Designing a minibinder against a DUF3768 domain-containing protein

The surface covered by this binder is a stretch of beta sheet and its flanking loops, where exposed aromatic and methionine side chains lie among charged ones. It belongs to a DUF3768 domain-containing protein from Alphaproteobacteria.

Target sequence: MTLTKAQSDISRRRDVFSADLVQGARADRIRQLNDRLRCQGDGGRVMITAGVAALPAAVQASIFAAIRSFAAFDGANDPFDEHDFGVVRTDATCACWKIDYYDRTLTAYSPDPAIPAVTIRVLTIMLGAEF

The binder has 76 residues and meets the target with four strands and their adjoining loops.

Starting binder: MKLTKEQARELIRSAARNGKLKKKQYGNKIVYKGLGYLKDSDGEEVLYSFRIIYDPKTDSFTVFAQPYPDLVEVNQ

Here is the predicted structure of the unmutated complex.
């Protein structure tokens, strides 16, 4: 690794760090709120489709557990870096989960998903056959 | 309950009119997310939350969209 390459890397990191820090801090806050809802059930509403609700209780519990433990985020499924979507597979079924950000009236997108006071955060769970 | 291509496009357009459509390209695919409206058979607008993956190579949409009134809340 040459000194010139290291100096170039530092300069690029400084420029990227300034812009990415502002964008990254917002994405980090949204991600933290989403993870709290997904993993702990806190800070939002958990909604399921009628198809999920009709499954045996043990099957539902396995889907919820898989969602709580989900860690397979990548650029394809998490391009916004917000941890707001995933697909889980259990022995019995395939399910999808997503988190959406409503305003306080549930009629429009949240004015700022990073601010809980203006947001109703909704985790929705649906079956693979439903999409 | 799959949406048609035109319904997927209308959800994207509706979310853009609300000022809160998010869009990101990943490889040759585009991911859209937001809230939009579709009219039902009675002409009433129904709010959908959506995530739509568009593949321009096949002109196809994969749509994760649910009308909010059809969902069941899991309390506690």
């Amino acid at each position: 690794m040459t000194l010139t390459k290291a100096q170039s890397d530092i300069s690029r990191r400084r420029d990227v760090f300034s812009a990415d820090l502002v964008q990254g801090a917002r994405a980090d806050r949204i991600r933290q709120l989403n993870d709290r809802l997904r993993c702990q059930g806190d800070g939002g509403r958990v909604m399921i489709t009628a198809g999920v609700a009709a499954l045996p209780a043990a099957v539902q519990a396995s889907i919820f557990a898989a969602i709580r433990s989900f860690a397979a985020f990548d650029g394809a499924n998490d391009p916004f870096d917000e941890h707001d979507f995933g697909v889980v597979r259990t022995d019995a079924t395939c399910a999808c989960w997503k988190i959406d950000y409503y305003d306080r009236t549930l009629t429009a997108y949240s004015p700022d998903p990073a601010i809980p006071a203006v947001t109703i955060r909704v985790l929705t769970i649906m079956l693979g056959a439903e999409f | 309950m799959k949406l048609t291509k035109e319904q997927a496009r209308e959800l994207i357009r509706s979310a853009a009119r609300n000022g809160k459509l998010k869009k990101k390209q990943y490889g040759n695919k585009i991911v859209y997310k937001g809230l939009g409206y579709l009219k039902d058979s009675d002409g009433e607008e129904v709010l959908y939350s959506f995530r739509i993956i568009y593949d321009p190579k096949t002109d196809s949409f994969t749509v994760f969209a649910q009308p909010y009134p059809d969902l069941v809340e899991v309390n506690q």

Every structure and outcome here reflects a computer model's reading of the interface, with nothing measured at the bench. Each design edits the incumbent, the best binder so far, and is compared with it.

L35M/V72Y greatly outperforms the start in silico. On the binder's second strand, methionine keeps leucine's contacts with target Y102 and Y109 but leaves A108. In the C-terminal loop, tyrosine retains the backbone hydrogen bond to target I48 and adds packing against T49 and A50. That extra burial may explain the gain, though neither edit is isolated. Both carry forward.

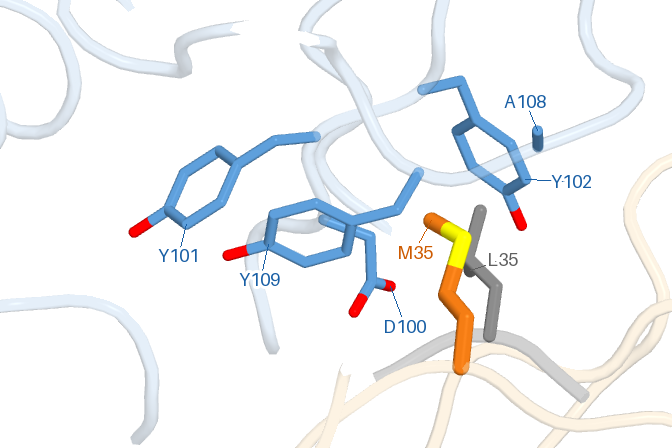
L35M near target Y102, A108 and Y109, with the old side chain gray, the new one orange and target residues blue. Dashes in these pictures mark polar contacts in a single prediction; the description keeps to bonds found in a majority of the models.

R51N/A65H is a far poorer predicted binder. The third-strand arginine hydrogen-bonds to the target's N77 backbone, pairs with D84 and rests on F85. The shorter asparagine trades all this for target K98, while binder H65 finds no steady partner. Lost reach is a plausible cause.

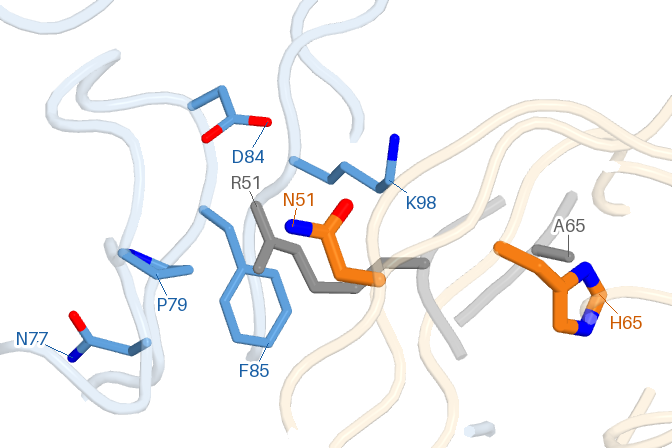
R51N/A65H with target N77, D84, F85 and K98.

K20R/M35R/F64H/Y72F underperforms badly in silico. The binder cannot be placed reliably, so there are no new contacts to interpret. Putting polar groups at binder positions 35 and 64, which face aromatic target patches in the incumbent, may be costly.

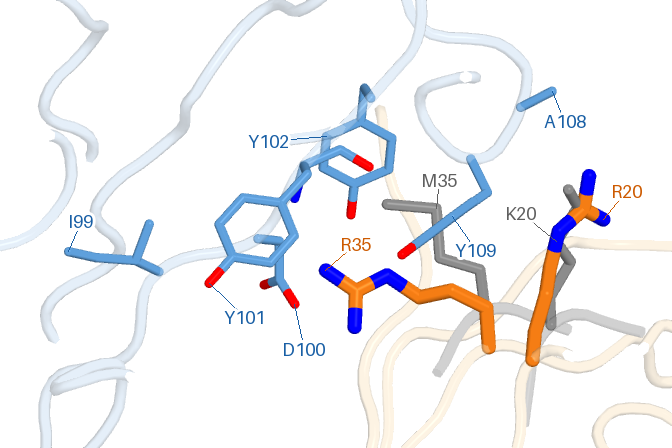
M35R and K20R with target Y102, A108 and Y109.

K20R/R51A is predicted to destabilize the complex severely. The binder shifts, and its loop residue 20 moves from target Y109 to Y102 and L106 through A108. Alanine still touches target F85 but cannot replace arginine's bonds to N77 and D84, again suggesting that a short side chain serves poorly here.

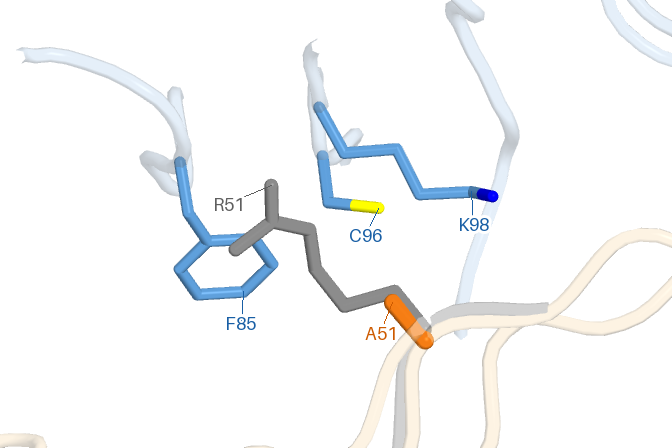
R51A near target F85, C96 and K98, with the old binder laid onto the new pose.

With Y26N/M35Y/E73L/V74L, predicted binding is much poorer. On the first strand, asparagine gives up target G75 but bonds to the A76 backbone. Binder Y35 adds hydrogen bonds to target D100 and Y101, and both leucines preserve existing contacts. Binder S49 loses its backbone bond to target K98, but the contacts do not clearly explain so large a drop.

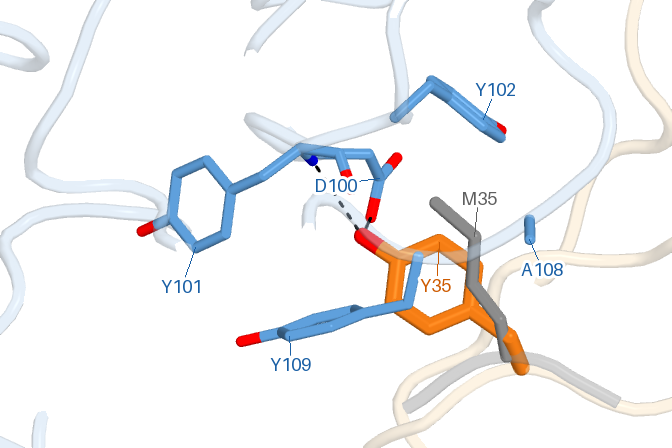
M35Y with target D100, Y101, Y102 and Y109.

Y37R/R51K/T62K/L71V underperforms the incumbent in silico. Binder R37 keeps the bond to the target's T107 backbone, and binder K62 makes no steady contact. Lysine at 51 loses the salt bridge to target D84 despite keeping the charge, while the smaller valine exchanges target T124 for I48. Either loss could matter.

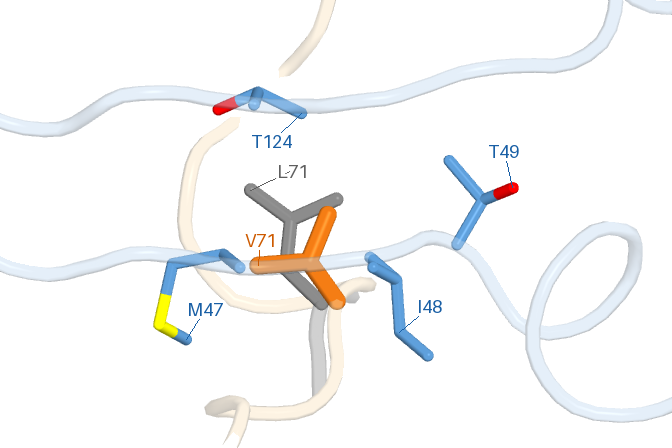
L71V with target M47, I48, T49 and T124.

K20M/K23Y/Y26V/Q66S is a better predicted binder. Methionine lies against target A108 as well as Y109, and valine trades target G75 for P79, both reasonable nonpolar pairings. On the fourth strand, serine leaves target T49 and hydrogen-bonds to K98. Binder position 23 only grazes target F80, before and after. All four edits enter the incumbent, with their separate effects unknown.

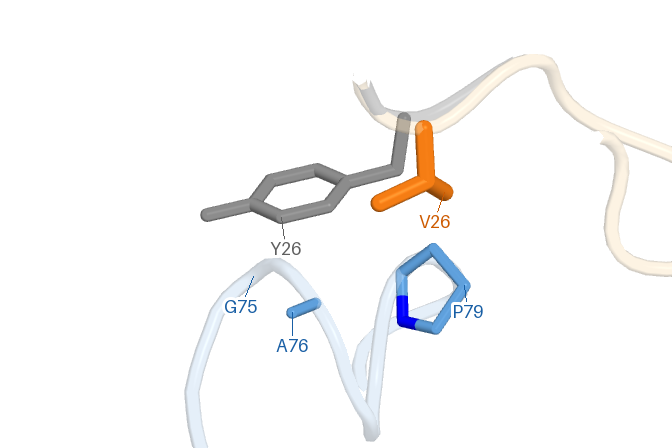
Y26V with target G75, A76 and P79.

K24F/V26M/L47H/E73Q is predicted to destabilize the complex greatly. Phenylalanine cannot make lysine's hydrogen bond to the target's P79 backbone, and methionine leaves P79 for N77. Histidine loses leucine's packing against target Y102 and T107, while glutamine only brushes target M47. The binder shifts, perhaps because several anchors loosen together.

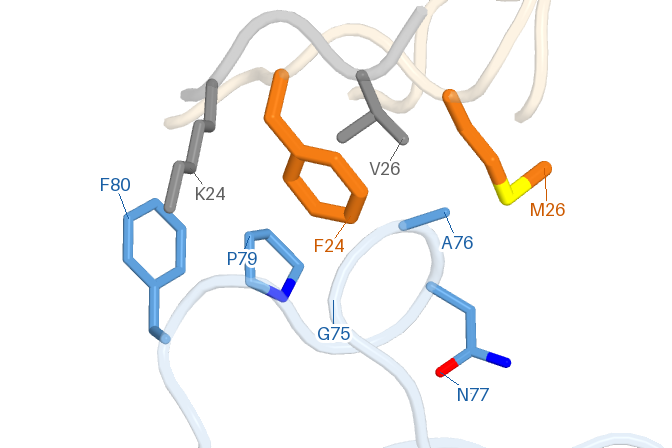
K24F and V26M with target A76, N77, P79 and F80.

Y37F/Y54K performs about the same in silico and is not kept. Removing the hydroxyl at binder position 37 removes its bond to the target's T107 backbone, which therefore seems dispensable. Binder position 54 has no steady target contact either way.

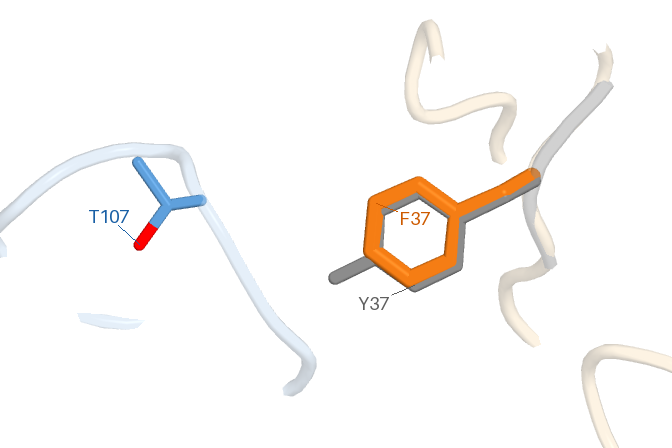
Y37F beside target T107.

R51W/F64W leaves predicted stability essentially unchanged, and the incumbent stays. Binder W51 replaces the salt bridge with packing against target P79, F80, D84 and F85. On the fourth strand, W64 gives up target F131 but reaches M126, G128 and A129, bonding to the G128 backbone. Broad aromatic contact may compensate for the lost charge pair.

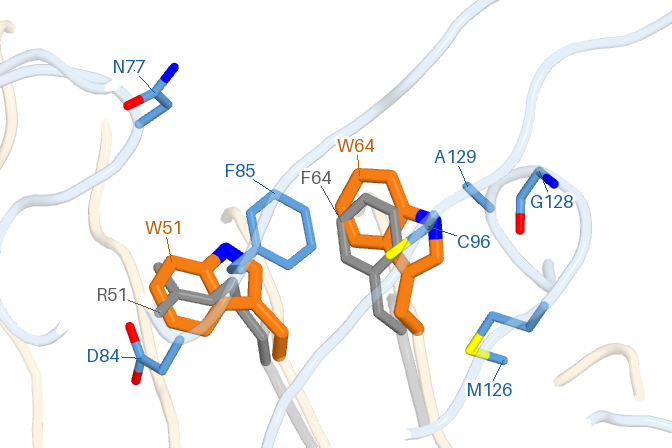
R51W/F64W with target D84, F85, C96, M126 and G128.

F50R/A65P/L71M/Y72H makes a much poorer predicted binder. Arginine finds no steady partner, methionine keeps leucine's contacts, and histidine trades target T49 and A50 for A53. Proline gains contacts, but binder S49 loses its bonds to target K98 and Y102. Proline and a new charge within the strands may disturb the binder's own sheet.

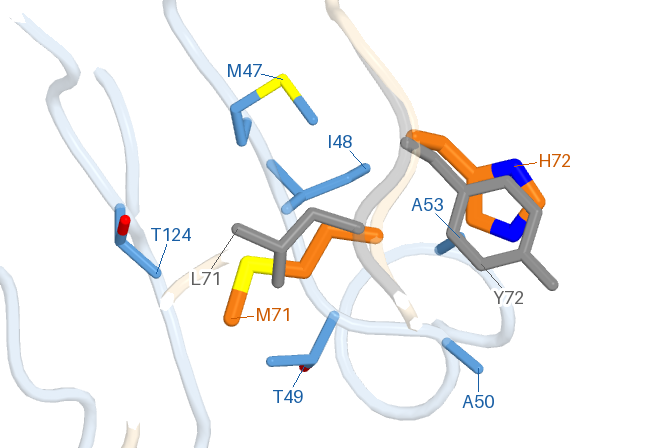
L71M and Y72H with target M47, T49, A50 and A53.

M20E/V26Y/S49A/Y72I roughly ties the incumbent in silico and is set aside. Glutamate bonds to the target's Y109 backbone, and tyrosine returns to target G75. Alanine sheds serine's side-chain hydrogen bonds, while isoleucine keeps the backbone bond to target I48 and contact with A50. These changes may be individually mild or may cancel.

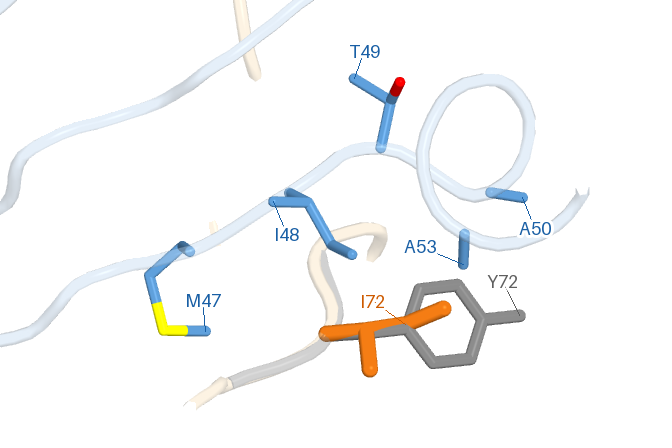
Y72I with target I48, T49 and A50.

Y37D/R51K/S66P/L71V underperforms by a wide margin in silico. Aspartate loses target T107, lysine loses target D84, and valine again leaves target T124. Proline replaces serine's hydrogen bond to target K98 with packing, and may also strain the fourth strand.

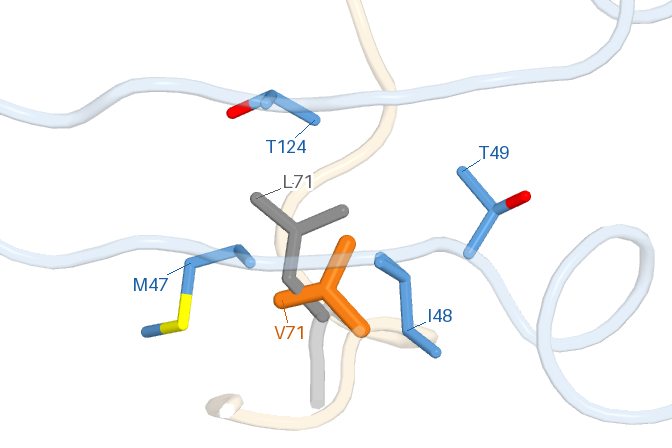
L71V among target M47, I48, T49 and T124.

K22R/K24N/S49A/E73R is predicted to stabilize the complex. On the first strand, R22 keeps target F80 and E82 and adds a hydrogen bond to Y109, while binder N24 preserves the bond to target P79. Alanine gives up serine's side-chain bonds but keeps its backbone bond to target K98 and nestles against D100 and Y102. Binder R73 adds packing against target R45 despite their like charges, and binder K33 and N75 gain bonds to the target backbone. These additions plausibly outweigh the costs, and all four edits carry forward.

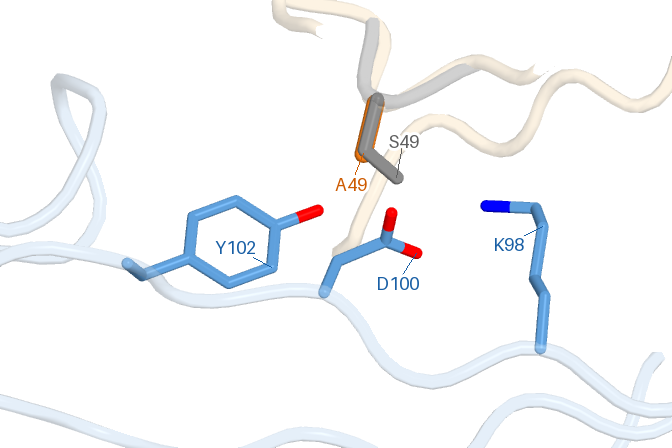
S49A with target K98, D100 and Y102.

Y68L/V74Q is a poorer predicted binder. In the C-terminal loop, leucine stays against target M47, Y102, L106 and V122 but loses tyrosine's hydrogen bond and packing with R45. Glutamine keeps the backbone bond to target V46 yet brings a polar group to a nonpolar patch. Neighbouring binder N75 also loses contacts, so the loop may be less well anchored.

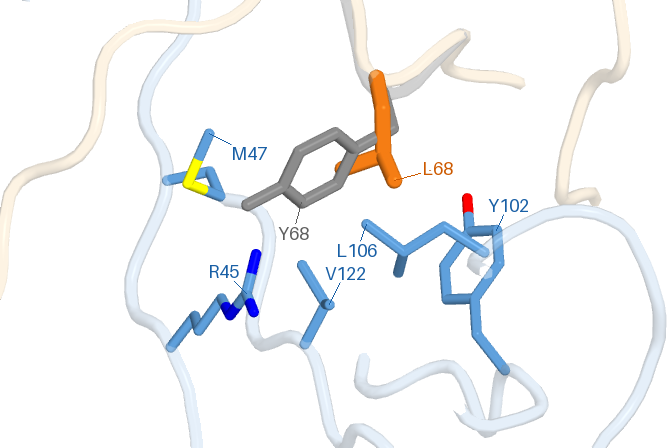
Y68L with target R45, M47, Y102, L106 and V122.

E45L/L71V/Y72K/R73N underperforms in silico. Binder position 45 still has no steady target contact. Valine loses target T124, lysine keeps only the backbone bond to target I48, and asparagine leaves target R45. Thinner packing along the loop is the likely cost.

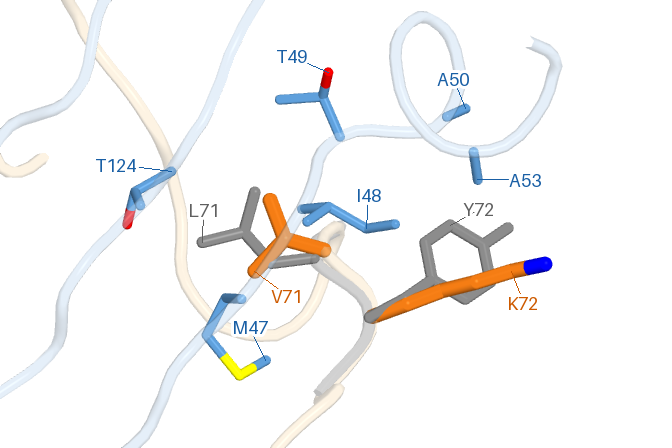
L71V and Y72K with target M47, I48, T49, A50 and T124.

The best design overall carries K20M/K22R/K23Y/K24N/Y26V/L35M/S49A/Q66S/V72Y/E73R. It is a far better predicted binder than the start, with a confidently modelled interface.

Final binder: MKLTKEQARELIRSAARNGMLRYNQVGNKIVYKGMGYLKDSDGEEVLYAFRIIYDPKTDSFTVFASPYPDLYRVNQ

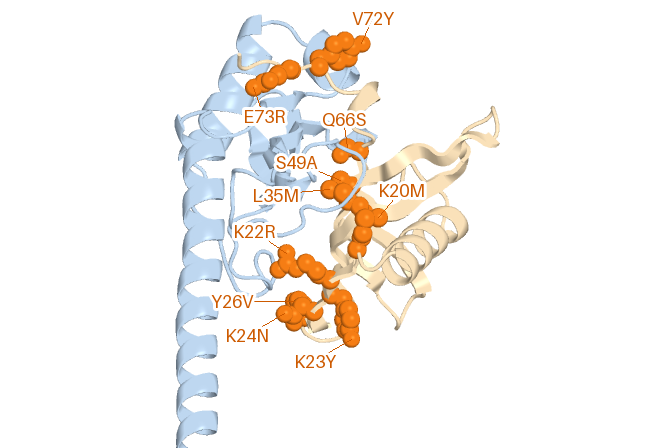
The final complex, with the target pale blue, the binder pale orange and side chains that differ from the start as orange spheres.

Because edits always come in groups, the preferences of single positions are inferences. The predictions favor a binder loop whose backbone pairs with target I48 and V46 through positions 72 and 74. Around those bonds, they favor tyrosine at 68 reaching target R45, leucine at 71 reaching target T124, and a tyrosine or perhaps isoleucine at 72 covering target A50.

Across the binder's sheet, they favor nonpolar M35 and L47 against target Y102, an aromatic residue at 64 over target F85 and C96, and small residues at 49 and 66 beside target K98. Binder position 51 appears to need enough size to reach target D84, as with arginine, or tryptophan alongside binder W64. Hydrogen-bond donors at 22, 24 and 33 suit the target surface around F80.

The predictions disfavor designs that put asparagine, alanine or lysine at binder position 51, shorten 71 to valine, place proline in the fourth strand, or bring polar side chains to 47, 64 or 74.